The target was a ribonuclease H-like YkuK family protein from Bacillaceae.

Target sequence: MDNDLLFYNTTADEMTFEDVFTHLVQFIKSDPQNFYRMAIGTDSQVHPHGTKFITSIHLHRIGKGVWGCLKKEIIPRRITSLKEKIYLETMYSQEVAAQFTEDHITRLIELLIPHADHGADLAFEVHLDIGKKGKTKYLIDEMTEQILAIGLQPKIKPNSYAASSYANKYTK

Starting binder sequence: MESLLELVEELLEIVFEPLREFRANRFSIVVRLPEEAGSDEEFRRRIRELGERYGFEARFEYDEFDGDYYLVLRPAPRQ

Here is the predicted structure of the unmutated complex.
């Protein structure tokens, strides 16, 4: 079933975007005296019979925690062109980001305005990756496989590493 | 280098056109770059010019922890 609105995480299997938005509102409401950063990005994995794209939405309560969800898309062919993978990842990230209307953004910010004197604020980020896929991504994956085969854990950043540390790098 | 600039422009049109209405100072686009592009002063200059056409200020950052260059695009201040 190709559905254009199913998001999921560890606690919910199928969420519409409005379900996701409700969760984002509740996450902020539970502790509104904080700086929040939302990050949207897409990764892909090529498999023998298709290519999987995973778009994430992460809302970070900076220094305290994160809420997030995923949306999966599968294209039933192997997409080996680096340019095509980057283009599709960008397209999927944009499609999710565009579901946040001006009204959605305003409603989130309004939760934080009463607490602005305590540092409450919201930043939005859309993440694109054209670096690792061109020159080093294949090599990193190969090295990871070799290291795991000999029982050592590599120091390579996974997609789910500490997002607050990552997000702080991008606030200026 | 010209093909990478064209790619970045294409990506900016995909992301920026539908999100143009959210040009508040809270909205950023973060791009991980190939090292050769991220360290190239002519590439940086061309990207800043490109960002200005879309109403964005471009900043370049190097993260010594992961060894990657990043392009951060924020809406340019309007006053």
């Amino acid at each position: 079933m190709d559905n254009d609105l199913l998001f999921y995480n560890t606690t919910a299997d199928e969420m519409t975007f409005e379900d996701v938005f409700t969760h984002l509102v509740q996450f902020i409401k539970s502790d509104p005296q904080n700086f929040y950063r939302m990050a949207i990005g897409t990764d892909s994995q090529v498999h023998p019979h298709g290519t999987k794209f995973i778009t994430s939405i992460h809302l970070h309560r900076i220094g305290k925690g994160v809420w997030g969800c995923l949306k999966k898309e599968i294209i039933p062919r192997r997409i080996t062109s680096l340019k095509e993978k980057i283009y599709l990842e960008t397209m999927y990230s944009q499609e999710v980001a565009a579901q946040f209307t001006e009204d959605h953004i305003t409603r989130l910010i309004e939760l934080l305005i009463p607490h602005a004197d305590h540092g409450a604020d919201l930043a939005f980020e859309v993440h694109l990756d054209i670096g690792k896929k061109g020159k080093t991504k294949y090599l990193i994956d190969e090295m990871t496989e070799q290291i795991l085969a000999i029982g050592l854990q590599p120091k390579i950043k996974p997609n789910s590493y500490a997002a607050s540390s990552y997000a702080n790098k991008y606030t200026k | 280098m010209e093909s990478l600039l064209e790619l970045v422009e294409e990506l900016l049109e995909i992301v920026f056109e539908p999100l143009r209405e959210f040009r508040a100072n809270r909205f950023s686009i973060v791009v991980r770059l190939p090292e050769e592009a991220g360290s190239d002063e002519e590439f940086r200059r061309r990207i800043r010019e490109l960002g200005e056409r879309y109403g964005f200020e471009a900043r370049f950052e190097y993260d010594e922890f992961d060894g990657d260059y990043y392009l951060v695009l924020r809406p340019a201040p309007r006053q």

All structures and effects below came from computational predictions, not measurements.

## Mutant 1

The binder received L19→F in its first helix and E64→P in a loop; neither original residue touched the target consistently. The pair was predicted to stabilize the complex and became the working design. F19 packed against target Q94 and V126, while P64 made no lasting contact. The larger ring plausibly bridged the target's helix and strand, though its effect was not isolated.

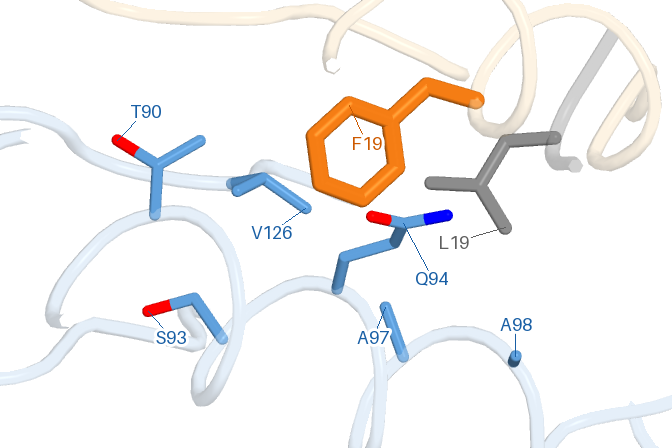
L19→F near target T90, Q94 and V126, with the old side chain gray, the new one orange and target residues blue. In every panel, a dashed line is a polar contact in that particular model; some don't hold up in repeat predictions, and the text doesn't count them.

## Mutant 2

E36→Q changed a binder residue with no steady contact, and D68→L replaced one salt-bridged to target K133. The mutant was computed to be neutral and was set aside. Q36 reached target I140, but the salt bridge disappeared, as did binder I29's contact with L128. Gains and losses may have canceled.

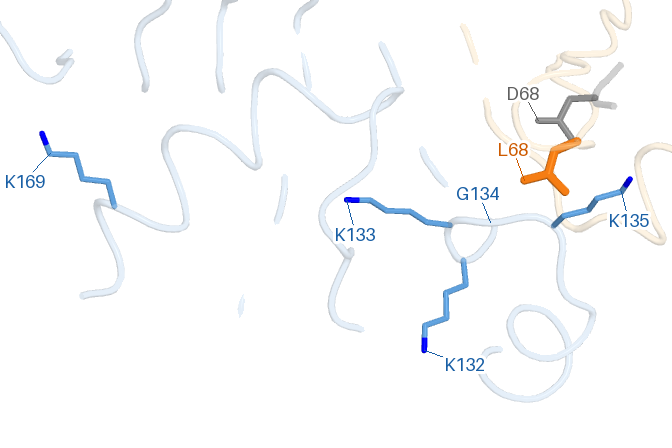
D68→L near target K132, K133 and K135.

## Mutant 3

R32→D and L33→W were made together. Binder R32 had formed a salt bridge with target D129 and backbone hydrogen bonds with L128, I130 and G131; L33 had rested on I130. The pair was predicted to destabilize the complex severely and was dropped. The backbone bonds survived and W33 still met I130, but D32 put a negative charge beside D129. Trading attraction for repulsion was the likeliest cause, although the bulky tryptophan may have contributed.

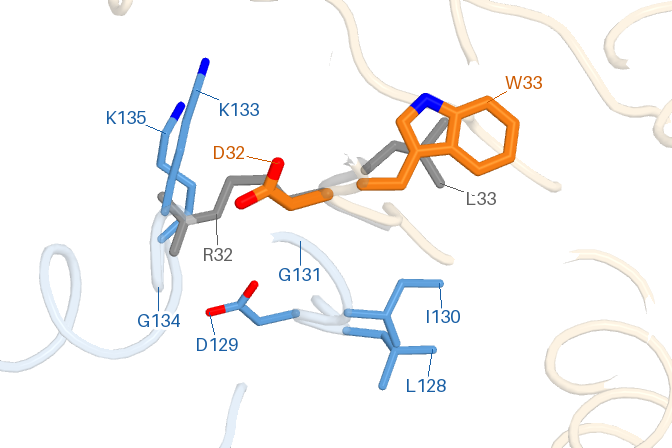
R32→D and L33→W near target D129, I130 and G131.

## Mutant 4

P18→I replaced a proline in the binder's first helix that lay against target Q94. This substitution was computed to be favorable and joined the working design. I18 touched target Y87, T90, M91 and Q94. Proline lacks the amide hydrogen needed for helical hydrogen bonding, so the gain may have come from a more regular helix, whatever the new contacts added.

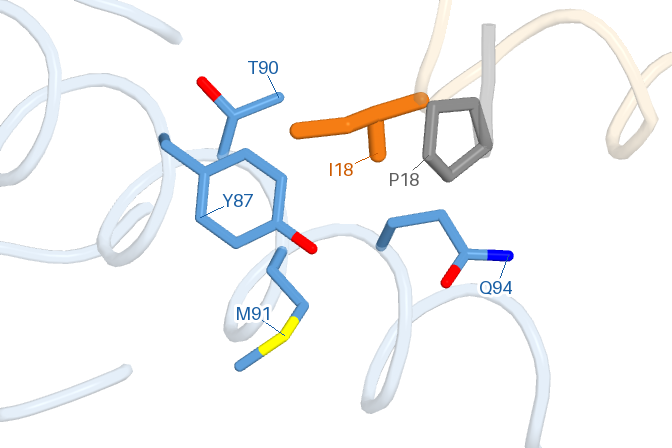
P18→I near target Y87, T90, M91 and Q94.

## Mutant 5

Of the binder residues changed by F16→L, N25→A and F65→V, only N25 had reached the target, grazing E102. Predicted stability hardly moved, and the working design stayed as it was. None of the replacements made steady contact, suggesting that the old side chains had offered little.

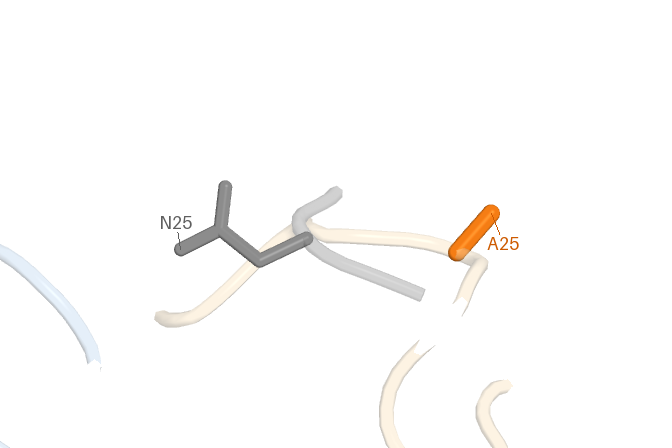
N25→A, with no target residue close enough to be drawn.

## Mutant 6

L4→F and L7→V altered binder residues that brushed target T136 and L82/K83, respectively, while V30→S replaced one packed against E125 and H127. The set was computed to be neutral and was not kept. Those side-chain contacts vanished, but S30 retained the backbone hydrogen bonds to target V126 and L128. Strand pairing probably mattered more here than the side chain.

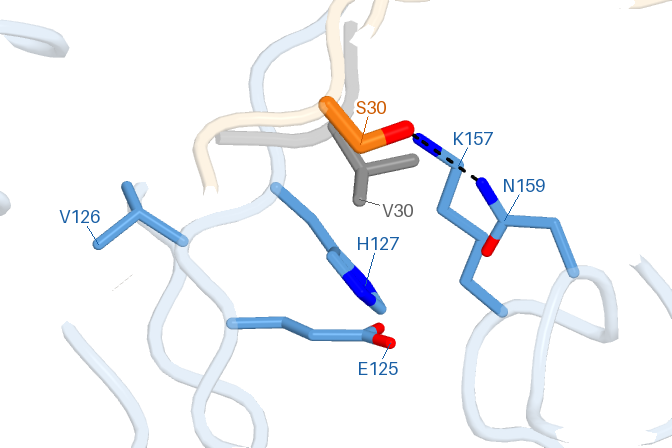
V30→S near target E125, V126 and H127.

## Mutant 7

F65→E changed a binder loop residue with no lasting target contact. The complex was predicted to be about as stable as before, so F65 stayed. E65 formed a salt bridge with target K157, while binder V15 lost contact with T90. An exposed ion pair may have been worth little in competition with water.

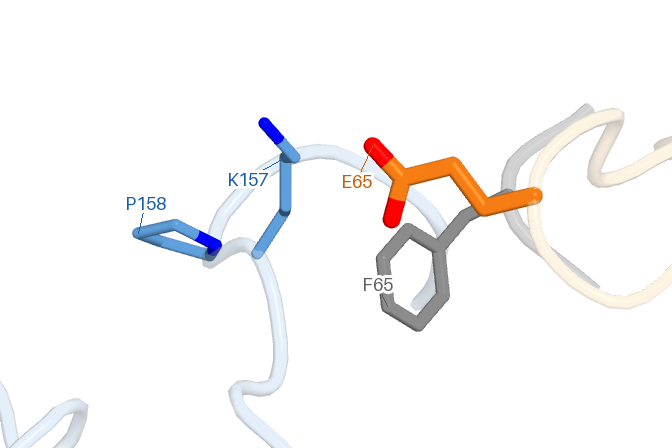
F65→E near target K157 and P158.

## Mutant 8

Before D66→S and D68→E, binder D66 had no steady partner and D68 only skimmed target K133. The computed effect was negligible, and neither was retained. Both new residues lacked consistent contacts, as expected of peripheral positions.

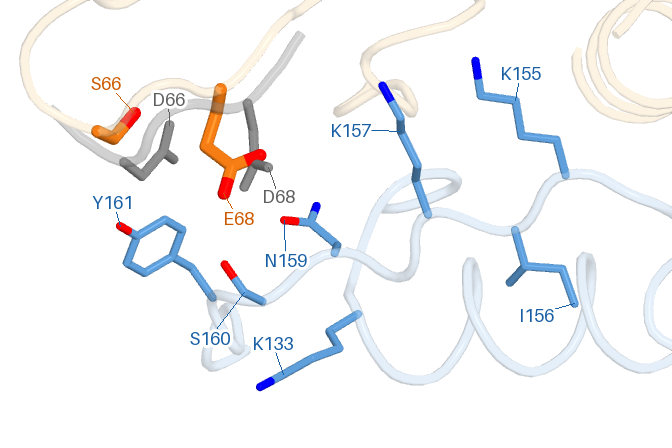
D66→S and D68→E near target K133, K155 and K157.

## Mutant 9

This mutant combined F19→N, P34→V and Y70→G. Binder F19 had packed on target T90, Q94 and V126, and P34 on I130 and G131; Y70 had no steady contact. The combination was computed to be strongly unfavorable and was discarded. N19 offered just a hydrogen bond to Q94, and V34 touched only G131. Lost nonpolar packing was a likely cause, and glycine may also have weakened the binder's own sheet.

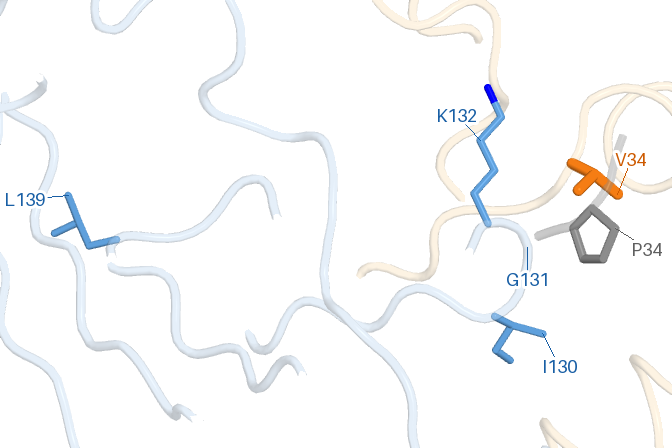
P34→V near target I130 and G131.

## Mutant 10

N25→P, R26→N and L71→V came next. Binder N25 had lightly touched target E102, R26 had leaned on I105, and L71 had no regular partner. Together they were predicted to stabilize the complex, and all entered the working design. P25 packed on E102 and I105, while N26 hydrogen-bonded to the backbone of target L122 and paired backbone to backbone with F124. Binder F22 and A24 also gained F124 contacts; V71 gained none. A stiffer loop may have helped extend the strand pairing, but no substitution could be credited alone.

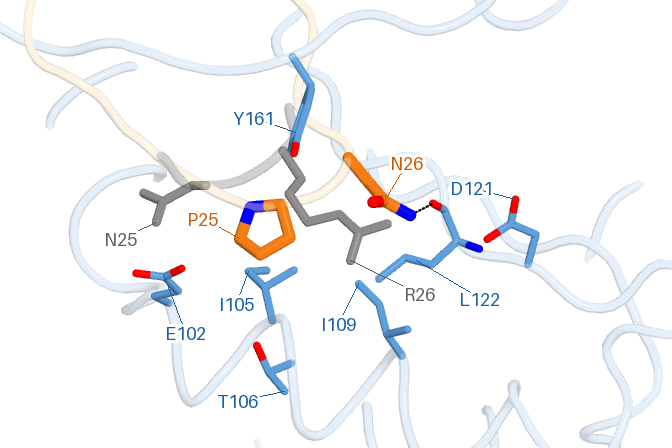
N25→P and R26→N near target E102, I105 and L122.

## Mutant 11

F22→M replaced a binder ring lying on target A97, A98 and F124, and N26→L replaced the residue bonded to L122 and F124. The computed effect was unfavorable, so both were rejected. M22 kept only A97. L26 packed against I105, I109 and F124 but lost the hydrogen bonds, and binder A24 and P25 lost their packing. New hydrophobic contact apparently could not compensate for the disrupted loop.

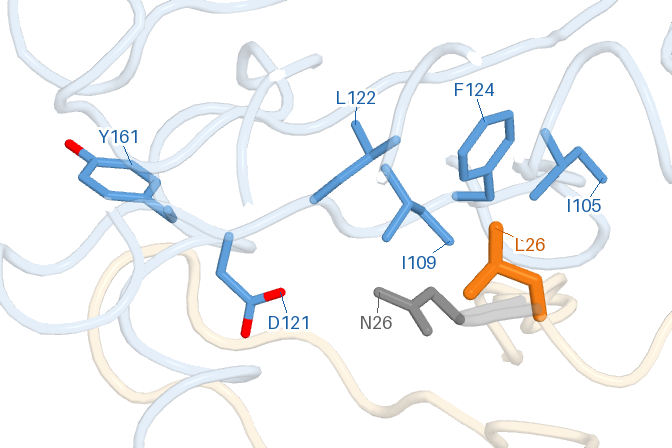
N26→L near target I105, I109, L122 and F124.

## Mutant 12

I18→A shortened the binder side chain covering target Y87, T90, M91 and Q94. It was predicted to leave stability essentially unchanged, and I18 was retained. A18 only grazed T90, M91 and Q94, suggesting that the earlier gain at this position owed more to removing proline than to isoleucine's packing.

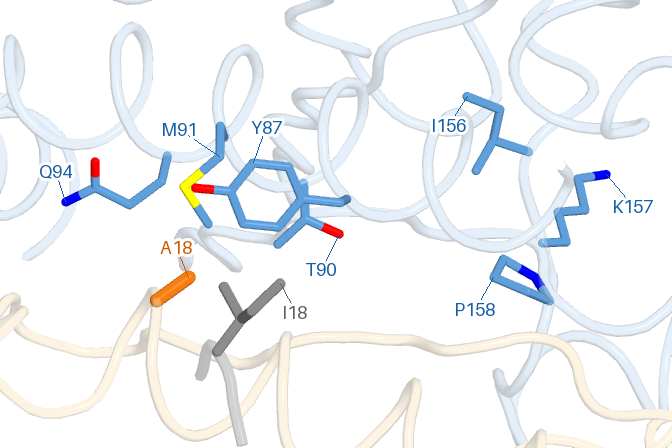
I18→A near target Y87, T90, M91 and Q94.

## Mutant 13

F19→W, P34→S and E61→T were combined. Binder F19 had contacted target T90, Q94 and V126, P34 had contacted I130 and G131, and E61 nothing consistently. The mutant was predicted to destabilize the complex and was abandoned. W19 added S93 and A97, but binder F22 lost A97, A98 and F124. S34 scarcely reached G131, and T61 stayed clear. Tryptophan may have crowded out F22, though losing P34 could also explain the result.

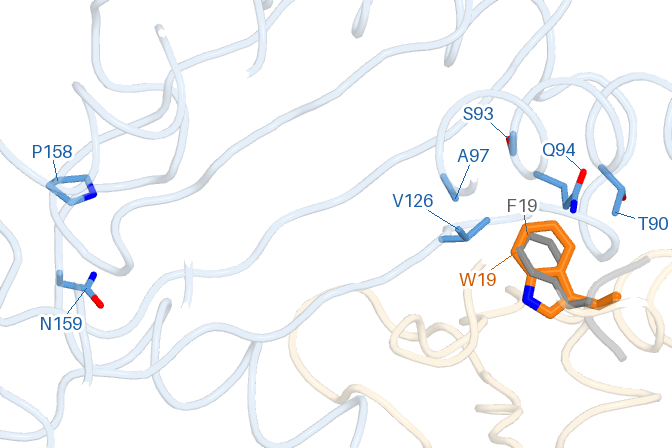
F19→W near target T90, S93, Q94, A97 and V126.

## Mutant 14

The substitutions were F27→V, P34→N and E61→Q. Binder F27 had covered target F124 and V126, P34 had sat on I130 and G131, and E61 had no stable contact. The set was computed to be unfavorable and was not adopted. V27 kept only F124, N34 brushed G131, and Q61 brushed I156 and K157. Binder N26 lost its bonds to L122 and F124 as the binder shifted. Both ends of the paired strand had probably loosened, despite new contacts with target Y161.

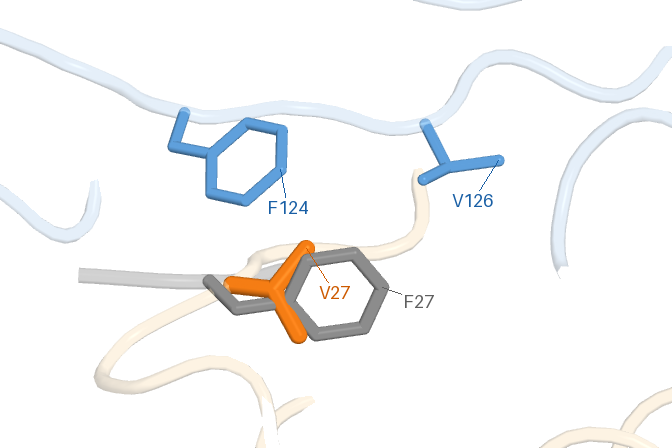
F27→V near target F124 and V126.

## Mutant 15

I29→T, P34→M and D66→A replaced binder residues that had, respectively, packed on target L128, packed on I130 and G131, and grazed K133. A large destabilization was predicted, and the working design was left unchanged. T29 made only glancing contact with V126 and L128, M34 kept just G131, and A66 touched nothing steadily. Polar threonine probably suited this hydrophobic surface poorly, and the missing I130 contact may have compounded the loss.

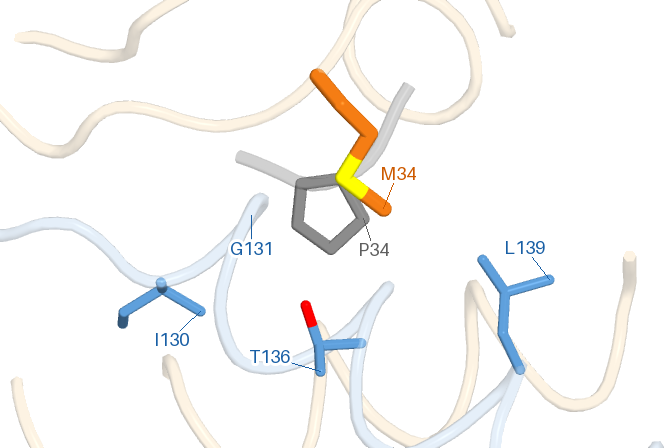
P34→M near target I130 and G131.

## The final design

Mutant 10 was the best overall, carrying P18→I, L19→F, N25→P, R26→N, E64→P and L71→V. Its complex was confidently modeled and predicted to be far more stable than the starting one.

Final binder sequence: MESLLELVEELLEIVFEIFREFRAPNFSIVVRLPEEAGSDEEFRRRIRELGERYGFEARFEYDPFDGDYYVVLRPAPRQ

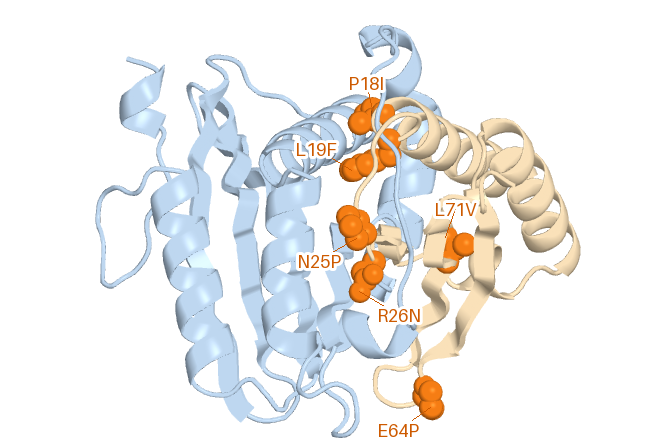
The final complex, with the target pale blue, the binder pale orange and the changed side chains as orange spheres.

## What this target wants

The predictions favored a binder strand paired with the target backbone from F124 to G131, with nonpolar F27, I29 and V31 covering target F124, V126, L128 and I130. Binder R32 complemented D129, whereas position 30 tolerated serine. Leading into the strand, the models favored P25 against target E102 and I105, with N26 bonded to the L122 and F124 backbone.

Alongside the strand, they favored phenylalanine at binder position 19, between target T90, Q94 and V126, and at 22, on A97, A98 and F124. Position 18 accepted either isoleucine or alanine in place of proline.

The predictions argued against negative charge facing D129, polar residues at binder positions 19 and 29, and replacing P34: every substitute lost I130 and belonged to an unfavorable mutant. Each of these warnings came from combined substitutions, so individual blame remained uncertain. Peripheral salt bridges to target K133 or K157 offered no clear computed benefit.